The target is a BlaI/MecI/CopY family transcriptional regulator from Bacillota.

Target sequence: MANGNIGKKNTLTTPEWIVMSALWGREPQVLGEIIETIGDRVDWSYTTYASYMKILSDKGFVGFTTRGRMKFYYAAVDKEACIASEGESILEKLGGSDAEELMLCMIKKTGLSKEGQERMKALIDSLSGKGDAKV

Starting minibinder sequence: SSDESEDEDEEEEEQDRNMLPLVLFLSHILSKLARKAEALRGGNPEEAREVISELEIYLQMLEVLKDQAKNSFVREIIQEAYDEFKAQVDKLKN

Predicted complex (target, then binder):
Amino acid sequence: MANGNIGKKNTLTTPEWIVMSALWGREPQVLGEIIETIGDRVDWSYTTYASYMKILSDKGFVGFTTRGRMKFYYAAVDKEACIASEGESILEKLGGSDAEELMLCMIKKTGLSKEGQERMKALIDSLSGKGDAKV
Amino acid sequence: SSDESEDEDEEEEEQDRNMLPLVLFLSHILSKLARKAEALRGGNPEEAREVISELEIYLQMLEVLKDQAKNSFVREIIQEAYDEFKAQVDKLKN
């Protein structure tokens, strides 16, 4: 699959998602503003923030315009498109499998408690058209 | 509901890696179903009601994930998604 063909990971890591969440709905921003928005959610140096901006730019998630010496960053992929790309990438890896099987597989990897896994499985089971029983 | 974990850094990192893709996947499904329900309201109200019922199940899944999330930022992401789609579902039901 060469859609997009950007030569990078199909998914955002949690640090990358933190940065994107600071951008969506607040663009354009200079790096200092992004740092303020993220605040103490991470403990990063300025250089680390700059590195993530480059990572996201190379992945095609972030762009910027230049005004003088300042880079004004914007999200090149909106939140809904990013979510759709992640969801479609995951579905494609299962080769046309249904969403129920994919969700069960993903749930096993999330580290939910046994109770949490049982609650999720009950909800997934209710999607199979067994009615609107409370779950 | 005990928050007594002292070695939670490794668990948070692994949960973060795996829970966020699931949250994004559920949000993708919610977005598609919300658009489908909106399109059906004008012509197929019974089918729209069935899609809204599915939306509510996915919202409950987000609630489970929020209750289980150990990382506060991941919980905030889940809460934002929940609030957005809950508002859409409430609008669709009215």

Every structure and outcome described here is a computed prediction, not an experimental measurement.

## Variant 1: L22F, S53E

With L22F and S53E, predicted binding is equivalent to that of the starting design, which serves as the reference. In the binder's first helix, L22 rests against target M106, I107 and T110. The larger phenylalanine keeps these partners and reaches target M103 and M120, but binder L65 loses its contact with M120, which may offset the gain. E53, in helix 2, only grazes target K130. Neither replacement is kept.

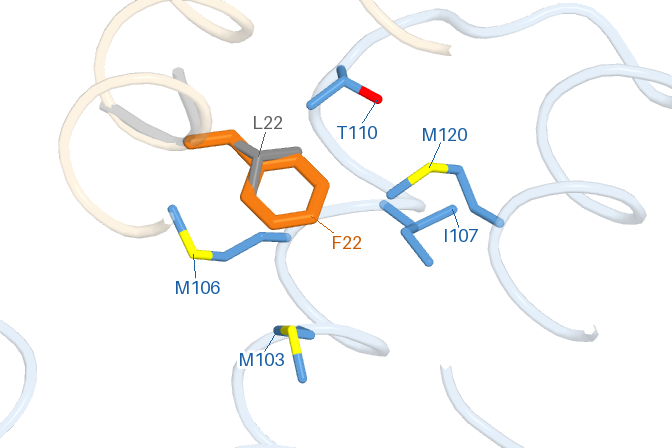
L22F beside target M103, M106, I107, T110 and M120, with the old side chain in gray, the new one in orange and target residues in blue. Only one of the repeated predictions is pictured each time, with dashes for its possible hydrogen bonds; the text counts only contacts that most of the models share.

## Variant 2: F25V, M61A, L65M

The F25V, M61A, L65M variant is compared with the reference, and its predicted binding is judged far worse. In the reference, F25 in helix 1 lies against target L91, L102, M103 and M106. From helix 2, M61 meets target M120, L123, I124 and L127, and L65 meets target L112 and M120. The variant cannot be placed reliably on the target. Shrinking two large side chains at once plausibly removes too much hydrophobic packing, and the reference stands.

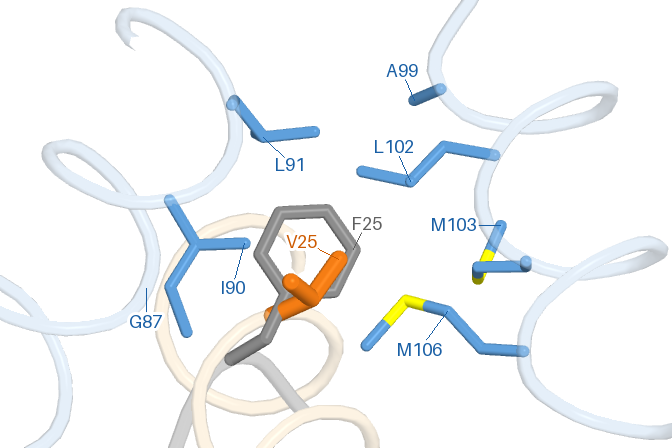
F25V amid target residues including I90, L91, L102, M103 and M106.

## Variant 3: F25W, L65V, F73Y

As for F25W, L65V and F73Y, the binder ends up with worse predicted binding. W25 keeps most of the phenylalanine's partners, trading target M103 for G87. The shorter V65 hardly reaches target L112 and M120, and Y73, in helix 3, gives up the contacts F73 makes with target I18 and R41. Binder N18 also loses its hydrogen bond to the backbone of target K109. Any of these losses could contribute, and the set is dropped.

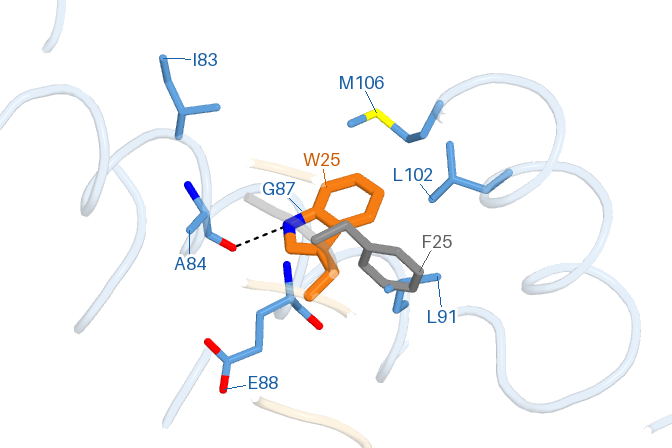
F25W with nearby target residues, among them G87, L91, L102 and M106.

## Variant 4: P21M, L22F

Per the model, binding after P21M and L22F moves upward relative to the reference. P21, in helix 1, only brushes target I90 and M106, whereas methionine settles against I90. F22 again adds target M103 and M120 to its partners. Binder Q15 and M19 gain contacts with target T110, although some contacts with target W17, I83 and A84 lapse.

Since L22F brings no gain alongside S53E, the benefit probably comes from P21M or from the pairing. Methionine offers a longer nonpolar side chain and generally suits a helix better than proline. This variant becomes the reference.

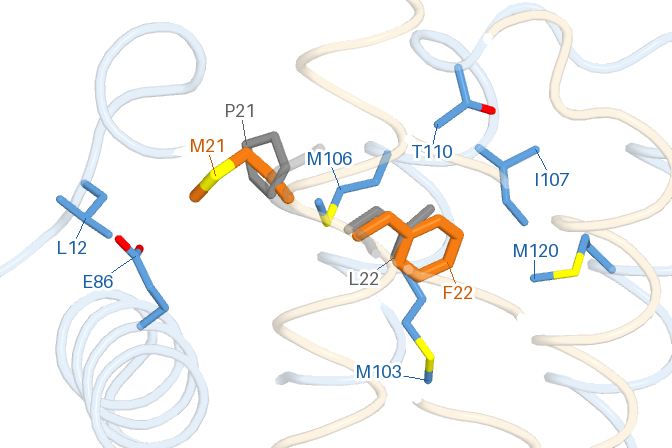
P21M and L22F with target residues including E86, M103, M106, I107, T110 and M120.

## Variant 5: V64L, Q68E

The V64L, Q68E variant, set against the reference, is predicted to be an equivalent binder. In helix 2, L64 keeps valine's contacts with target R119 and M120 and adds G116. E68, similar in shape to glutamine, still touches target L112 and hydrogen bonds to the backbone and side chain of target S113. Binder D67 loses its salt bridge to target R119, so small gains and losses may cancel. The reference is unchanged.

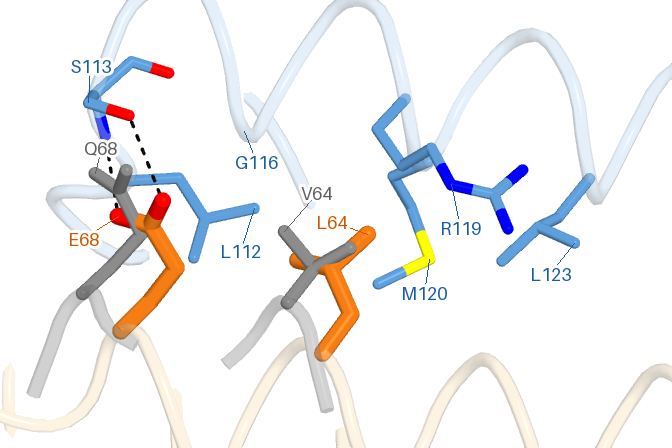
V64L and Q68E facing target L112, S113, G116, R119, M120 and L123.

## Variant 6: F25I, M61R, V64L

The complex with the F25I, M61R, V64L variant is predicted to hold together far less tightly than the reference complex. No dependable binding arrangement emerges, so only the old contacts offer clues. F25 and M61 both sit among nonpolar residues, with M61 surrounded by target M103, M120, L123, I124 and L127. Burying a charged arginine there is a likely cost, though it is not tested alone. The replacements are discarded.

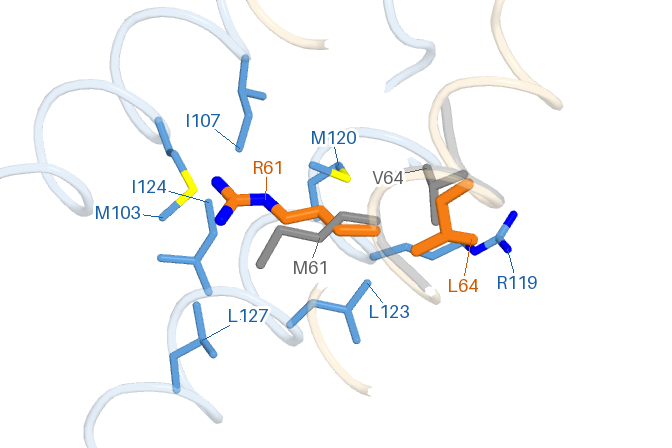
M61R and V64L, with the variant overlaid on the reference pose, near target M103, R119, M120, L123, I124 and L127.

## Variant 7: F22Y, H28F, E80K

For F22Y, H28F and E80K versus the reference, the prediction is worse binding. Y22 retains its packing and adds a hydrogen bond to the backbone of target M103, while F28 in helix 1 adds target A84 to histidine's partners. In helix 3, however, binder E80 forms a salt bridge with target K79. Lysine removes it and sits near a like charge, the binder's own R26. That reversal, or the cost of burying tyrosine's hydroxyl, may outweigh the new contacts. Nothing is carried forward.

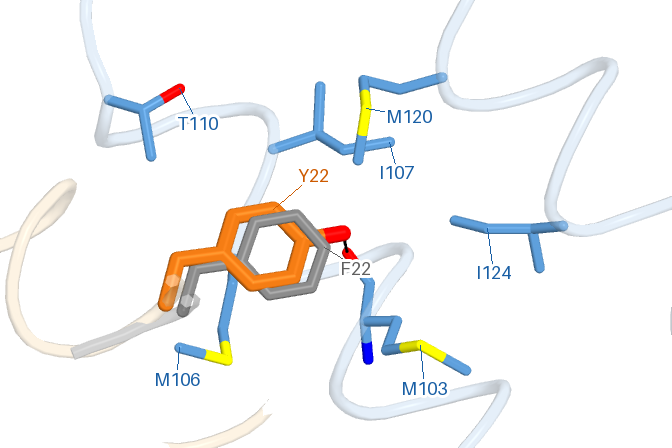
F22Y among target M103, M106, I107, T110, M120 and I124.

## Variant 8: R17Q, F25V, I77F

The R17Q, F25V, I77F variant is assessed against the reference, and its computed binding comes out better. In helix 1, Q17 hydrogen bonds to target T14, which arginine only skims. In helix 3, I77 scarcely reaches target S21, while F77 lays its ring against target W17 and I83. V25 keeps target I90, L91 and L102 but loses A99 and M103.

The new contacts plausibly more than cover that loss. F25V also appears in variant 2, so that result probably depends on the accompanying replacements or the earlier background. All three replacements enter the reference.

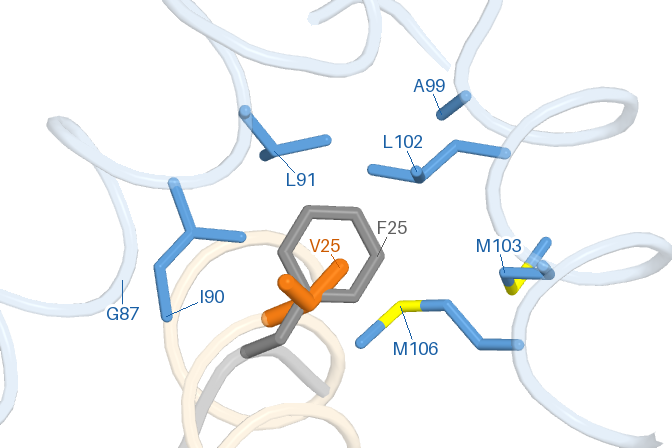
F25V near target residues including I90, L91, A99, L102 and M103.

## Variant 9: K32I, V64E, F73P

With K32I, V64E and F73P, the design ends up binding far worse in the model. F73 spans target W17, I18, S21 and R41, whereas proline makes no lasting contact and may distort helix 3. The binder shifts on the target, and its Q17 loses the hydrogen bond to target T14. E64 gains a salt bridge with target R119, evidently not enough to compensate. Binder position 32 has no stable partner either way. The reference stands.

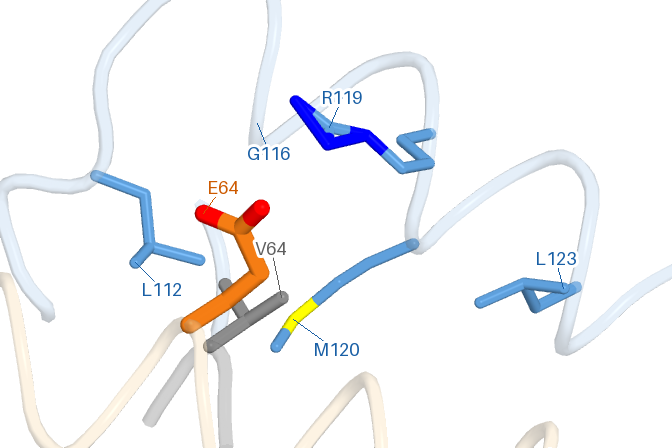
V64E beside target L112, G116, R119, M120 and L123.

## Variant 10: M19S, E80Q

After M19S and E80Q, modelled binding moves neither up nor down. In helix 1, M19 leans on target T110, and serine instead hydrogen bonds to that residue's backbone. Q80 turns the salt bridge with target K79 into a hydrogen bond. Each position keeps its partner through different chemistry, which may explain the tie. Neither replacement is adopted.

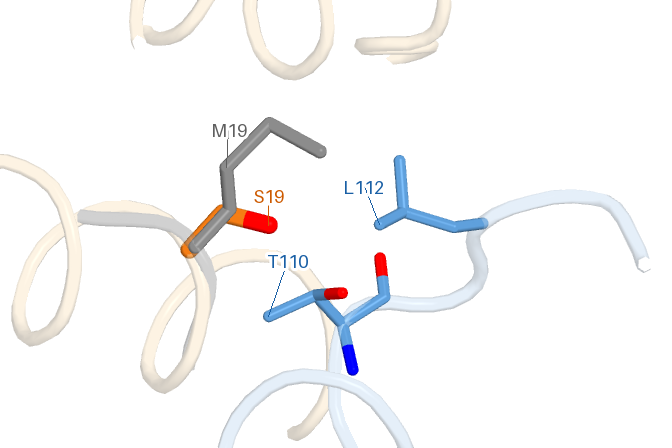
M19S next to target T110 and L112.

## Variant 11: N18H, L20W

Set against the reference, the N18H, L20W variant is expected to bind about equally well. In helix 1, H18 touches target K109 and T110 but lacks asparagine's hydrogen bond to the K109 backbone. W20 meets target W17 just as leucine does, so its bulk finds no new partner. Elsewhere, added packing seems to balance losses that include the bond from binder Q17 to target T14. The reference is retained.

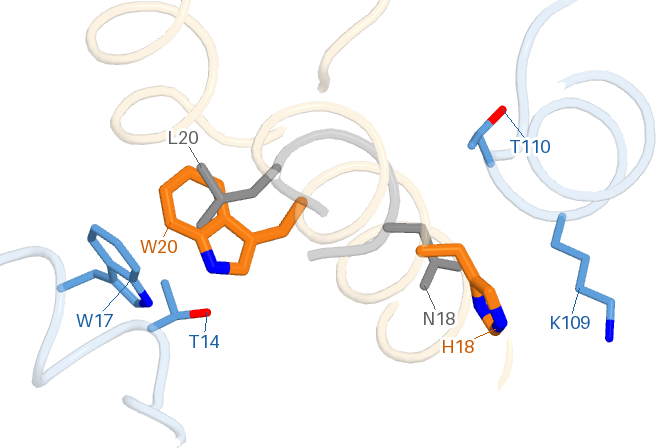
N18H and L20W with target T14, W17, K109 and T110.

## Variant 12: K32L, I57H, Q68N

The K32L, I57H, Q68N variant is predicted to form a far looser complex than the reference. The model finds no trustworthy placement for it. In the reference, I57 in helix 2 contacts target L123, L127 and K130, Q68 hydrogen bonds to target S113, and K32 has no regular partner. Histidine may fit the leucine surface poorly, and asparagine, one carbon shorter than glutamine, may fall short of S113. These explanations cannot be separated here, and the set is dropped.

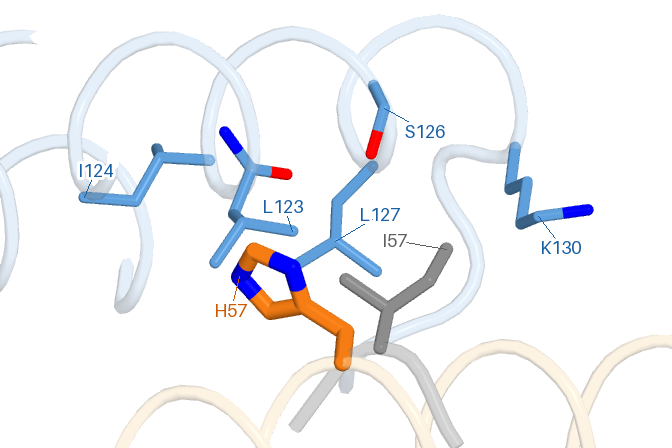
I57H, with the variant overlaid on the reference pose, beside target L123, I124, S126, L127 and K130.

## Variant 13: H28Y, I57T, Q68E

With H28Y, I57T and Q68E, predicted binding is better than that of the reference. Y28 keeps target G87, E88 and L91 and extends to A84, along a stretch of helix where small alanine and glycine residues leave room for a ring. T57 holds target L123 and L127 and hydrogen bonds to K130, although that bond does not persist in later models. E68 preserves the bonds to target S113 and adds contact with G116.

Q68E brings no gain alongside V64L, hinting that the other replacements matter more, but none is isolated. All three pass into the reference.

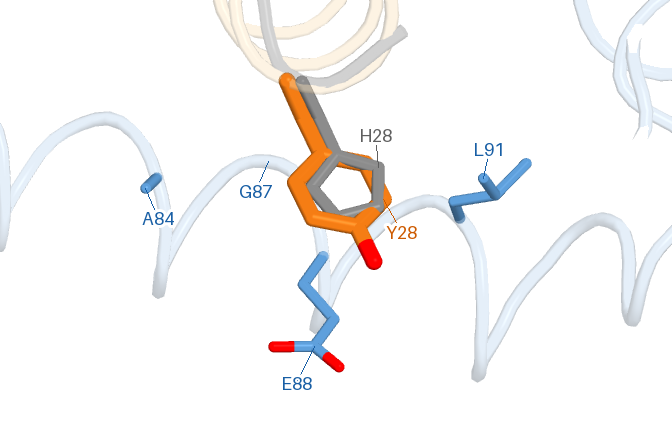
H28Y against target A84, G87, E88 and L91.

## Variant 14: S72K, E84N

The S72K, E84N variant is weighed against the reference, and its predicted binding is judged better. Both positions lie in helix 3. S72 has no consistent partner, while the longer, positive lysine forms a salt bridge with target D40, despite also approaching target R41. Binder E84 sits near the like charge of target E80, and neutral asparagine removes that pairing. Improved charge matching at either site could account for the gain. This variant becomes the reference.

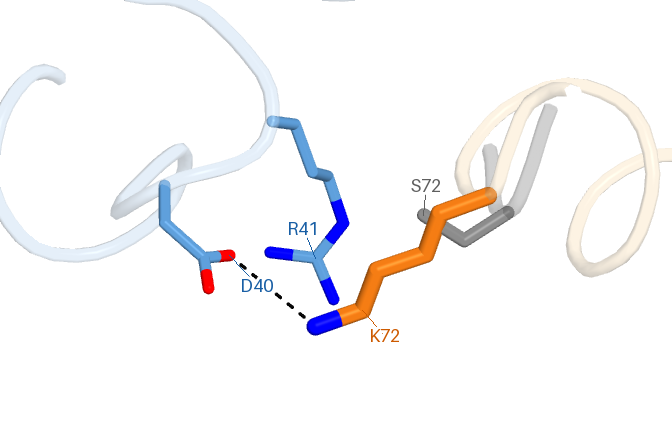
S72K with target D40 and R41.

## Variant 15: T57L, F73V

As for T57L and F73V, the binder ends up with far worse computed binding. V73 still touches target I18 and R41 but cannot cover W17 and S21 as the ring does. L57 keeps target L127, exchanging L123 for S126 and K130, and binder L65 loses target M120. Variants 3 and 9 also suffer when F73 is replaced, which points to that ring without clearing T57L. Neither replacement is kept.

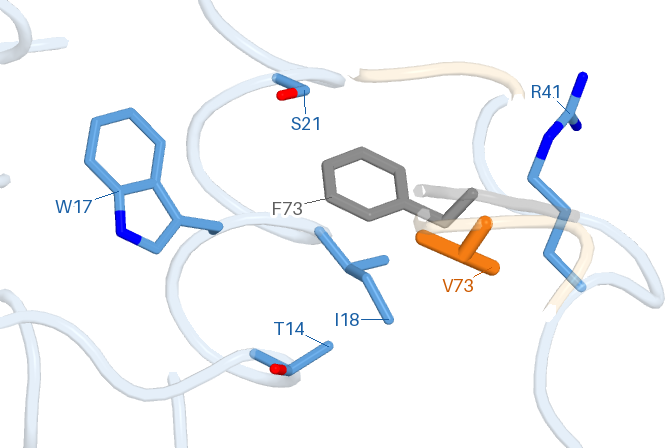
F73V near target T14, W17, I18, S21 and R41.

## Variant 16: Y58F, E68K

Per the model, binding after Y58F and E68K moves sharply downward. K68 loses the hydrogen bonds to target S113 and lies against target K109 instead. In helix 2, Y58 contacts target M103 and L127, whereas F58 meets M120 and L123 as the whole binder repositions. Lysine's side chain cannot accept hydrogen bonds as glutamate and glutamine do, so it may release an anchor that sets the binder's alignment. The missing tyrosine hydroxyl could also contribute. The reference stands.

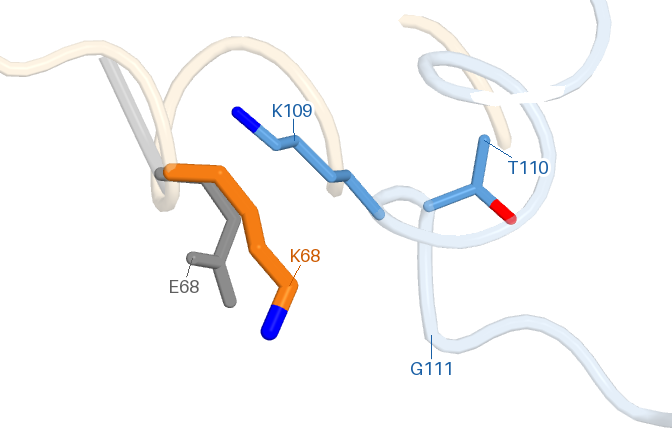
E68K, with the reference binder overlaid on the new pose, near target K109, T110 and G111.

## Variant 17: N18G, M21E

The N18G, M21E variant, set against the reference, is an equivalent binder by prediction. Glycine gives up the hydrogen bond to the backbone of target K109, which, as in variant 11, appears dispensable. E21 still rests on target I90, presumably through the nonpolar part of its side chain. This suggests that the gain in variant 4 owes more to removing proline or reaching I90 than to methionine specifically. The replacements are not adopted.

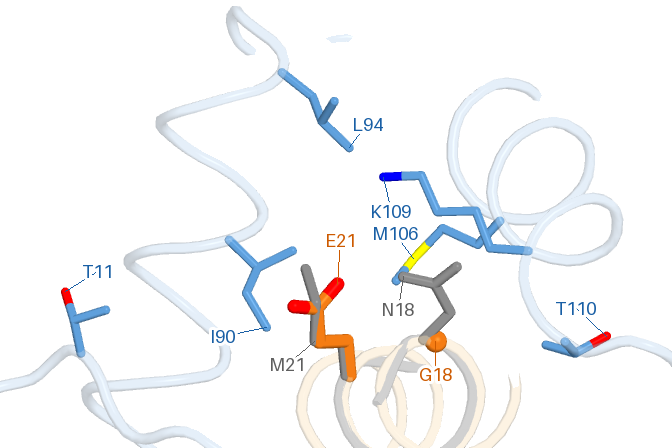
N18G and M21E with target T11, I90, L94, M106, K109 and T110.

## Variant 18: Y58W, K72E

The modelled complex with the Y58W, K72E variant is less tight than the reference complex. W58 keeps target L127 but trades M103 for A99. E72 loses the salt bridge to target D40 and finds no other steady partner, as expected of an acid near another acid. This fits a useful role for K72, although the bulkier ring at binder position 58 may share the blame. The reference is unchanged.

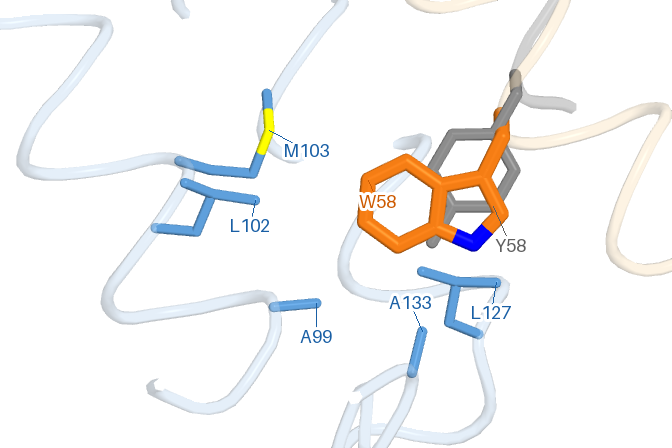
Y58W among target A99, L102, M103, L127 and A133.

## Variant 19: S31I, M61W

For S31I and M61W versus the reference, predicted binding is worse. In helix 1, I31 contacts target E80 and A84, where serine only grazes A84. W61 keeps methionine's partners, adds target A99, M103 and M106, and hydrogen bonds to the backbone of target M120. Yet binder F22 moves off target M103 and I107 toward L102, C105 and K109. The tryptophan may be gaining its contacts by crowding a well-seated neighbor. Neither replacement is kept.

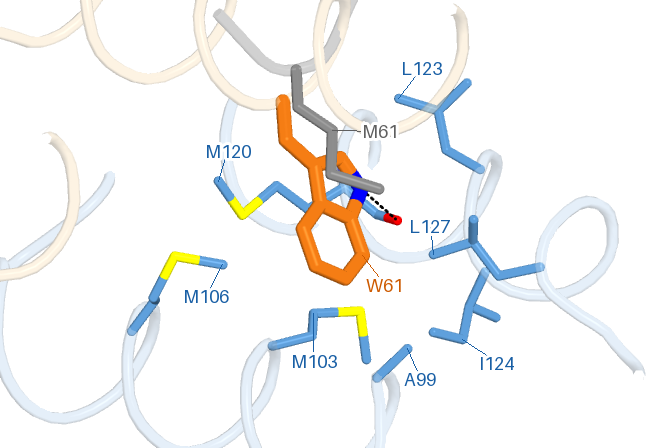
M61W amid target A99, M103, M106, M120, L123, I124 and L127.

## The resulting design

The best design overall is variant 14, predicted to bind far better than the start, with a confidently modelled interface. It carries R17Q, P21M, L22F, F25V, H28Y, I57T, Q68E, S72K, I77F and E84N.

Final sequence: SSDESEDEDEEEEEQDQNMLMFVLVLSYILSKLARKAEALRGGNPEEAREVISELETYLQMLEVLKDEAKNKFVREFIQEAYDNFKAQVDKLKN

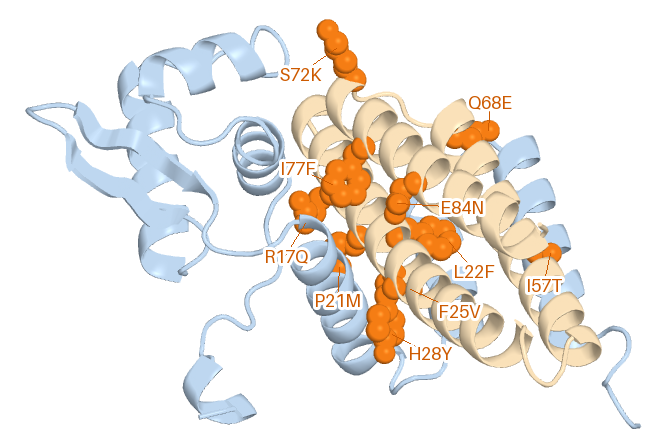
The whole final complex, with the target in pale blue, the binder in pale orange and side chains that differ from the start as orange spheres.

## What this target wants from a binder

The predictions favor a broad hydrophobic face spread over three helices, though each positional preference is inferred from replacements made in groups. In helix 1, they favor phenylalanine at 22 against target M103, M106 and I107, a non-proline residue at 21 that reaches target I90, and tyrosine at 28 over target A84 and G87. Valine can suffice at 25. In helix 2, flexible, nonpolar M61 suits target M120, L123, I124 and L127, flanked by binder Y58 and L65. In helix 3, the rings of F73 and F77 cover the surface around target W17.

Around this face, the predictions favor matched polar groups on the binder: glutamine at 17 for target T14, glutamate or glutamine at 68 for target S113, lysine at 72 for target D40, glutamate or glutamine at 80 for target K79, and a neutral residue at 84 near target E80. Binder positions 18 to 20 tolerate varied side chains.

The predictions disfavor variants that make binder position 61 tiny, charged or very bulky, replace F73, shorten the side chain at 68, or reverse the charge at 68, 72 or 80. Extra contacts at one position are no assurance of better predicted binding when they displace a neighbor or come with the loss of an anchor elsewhere.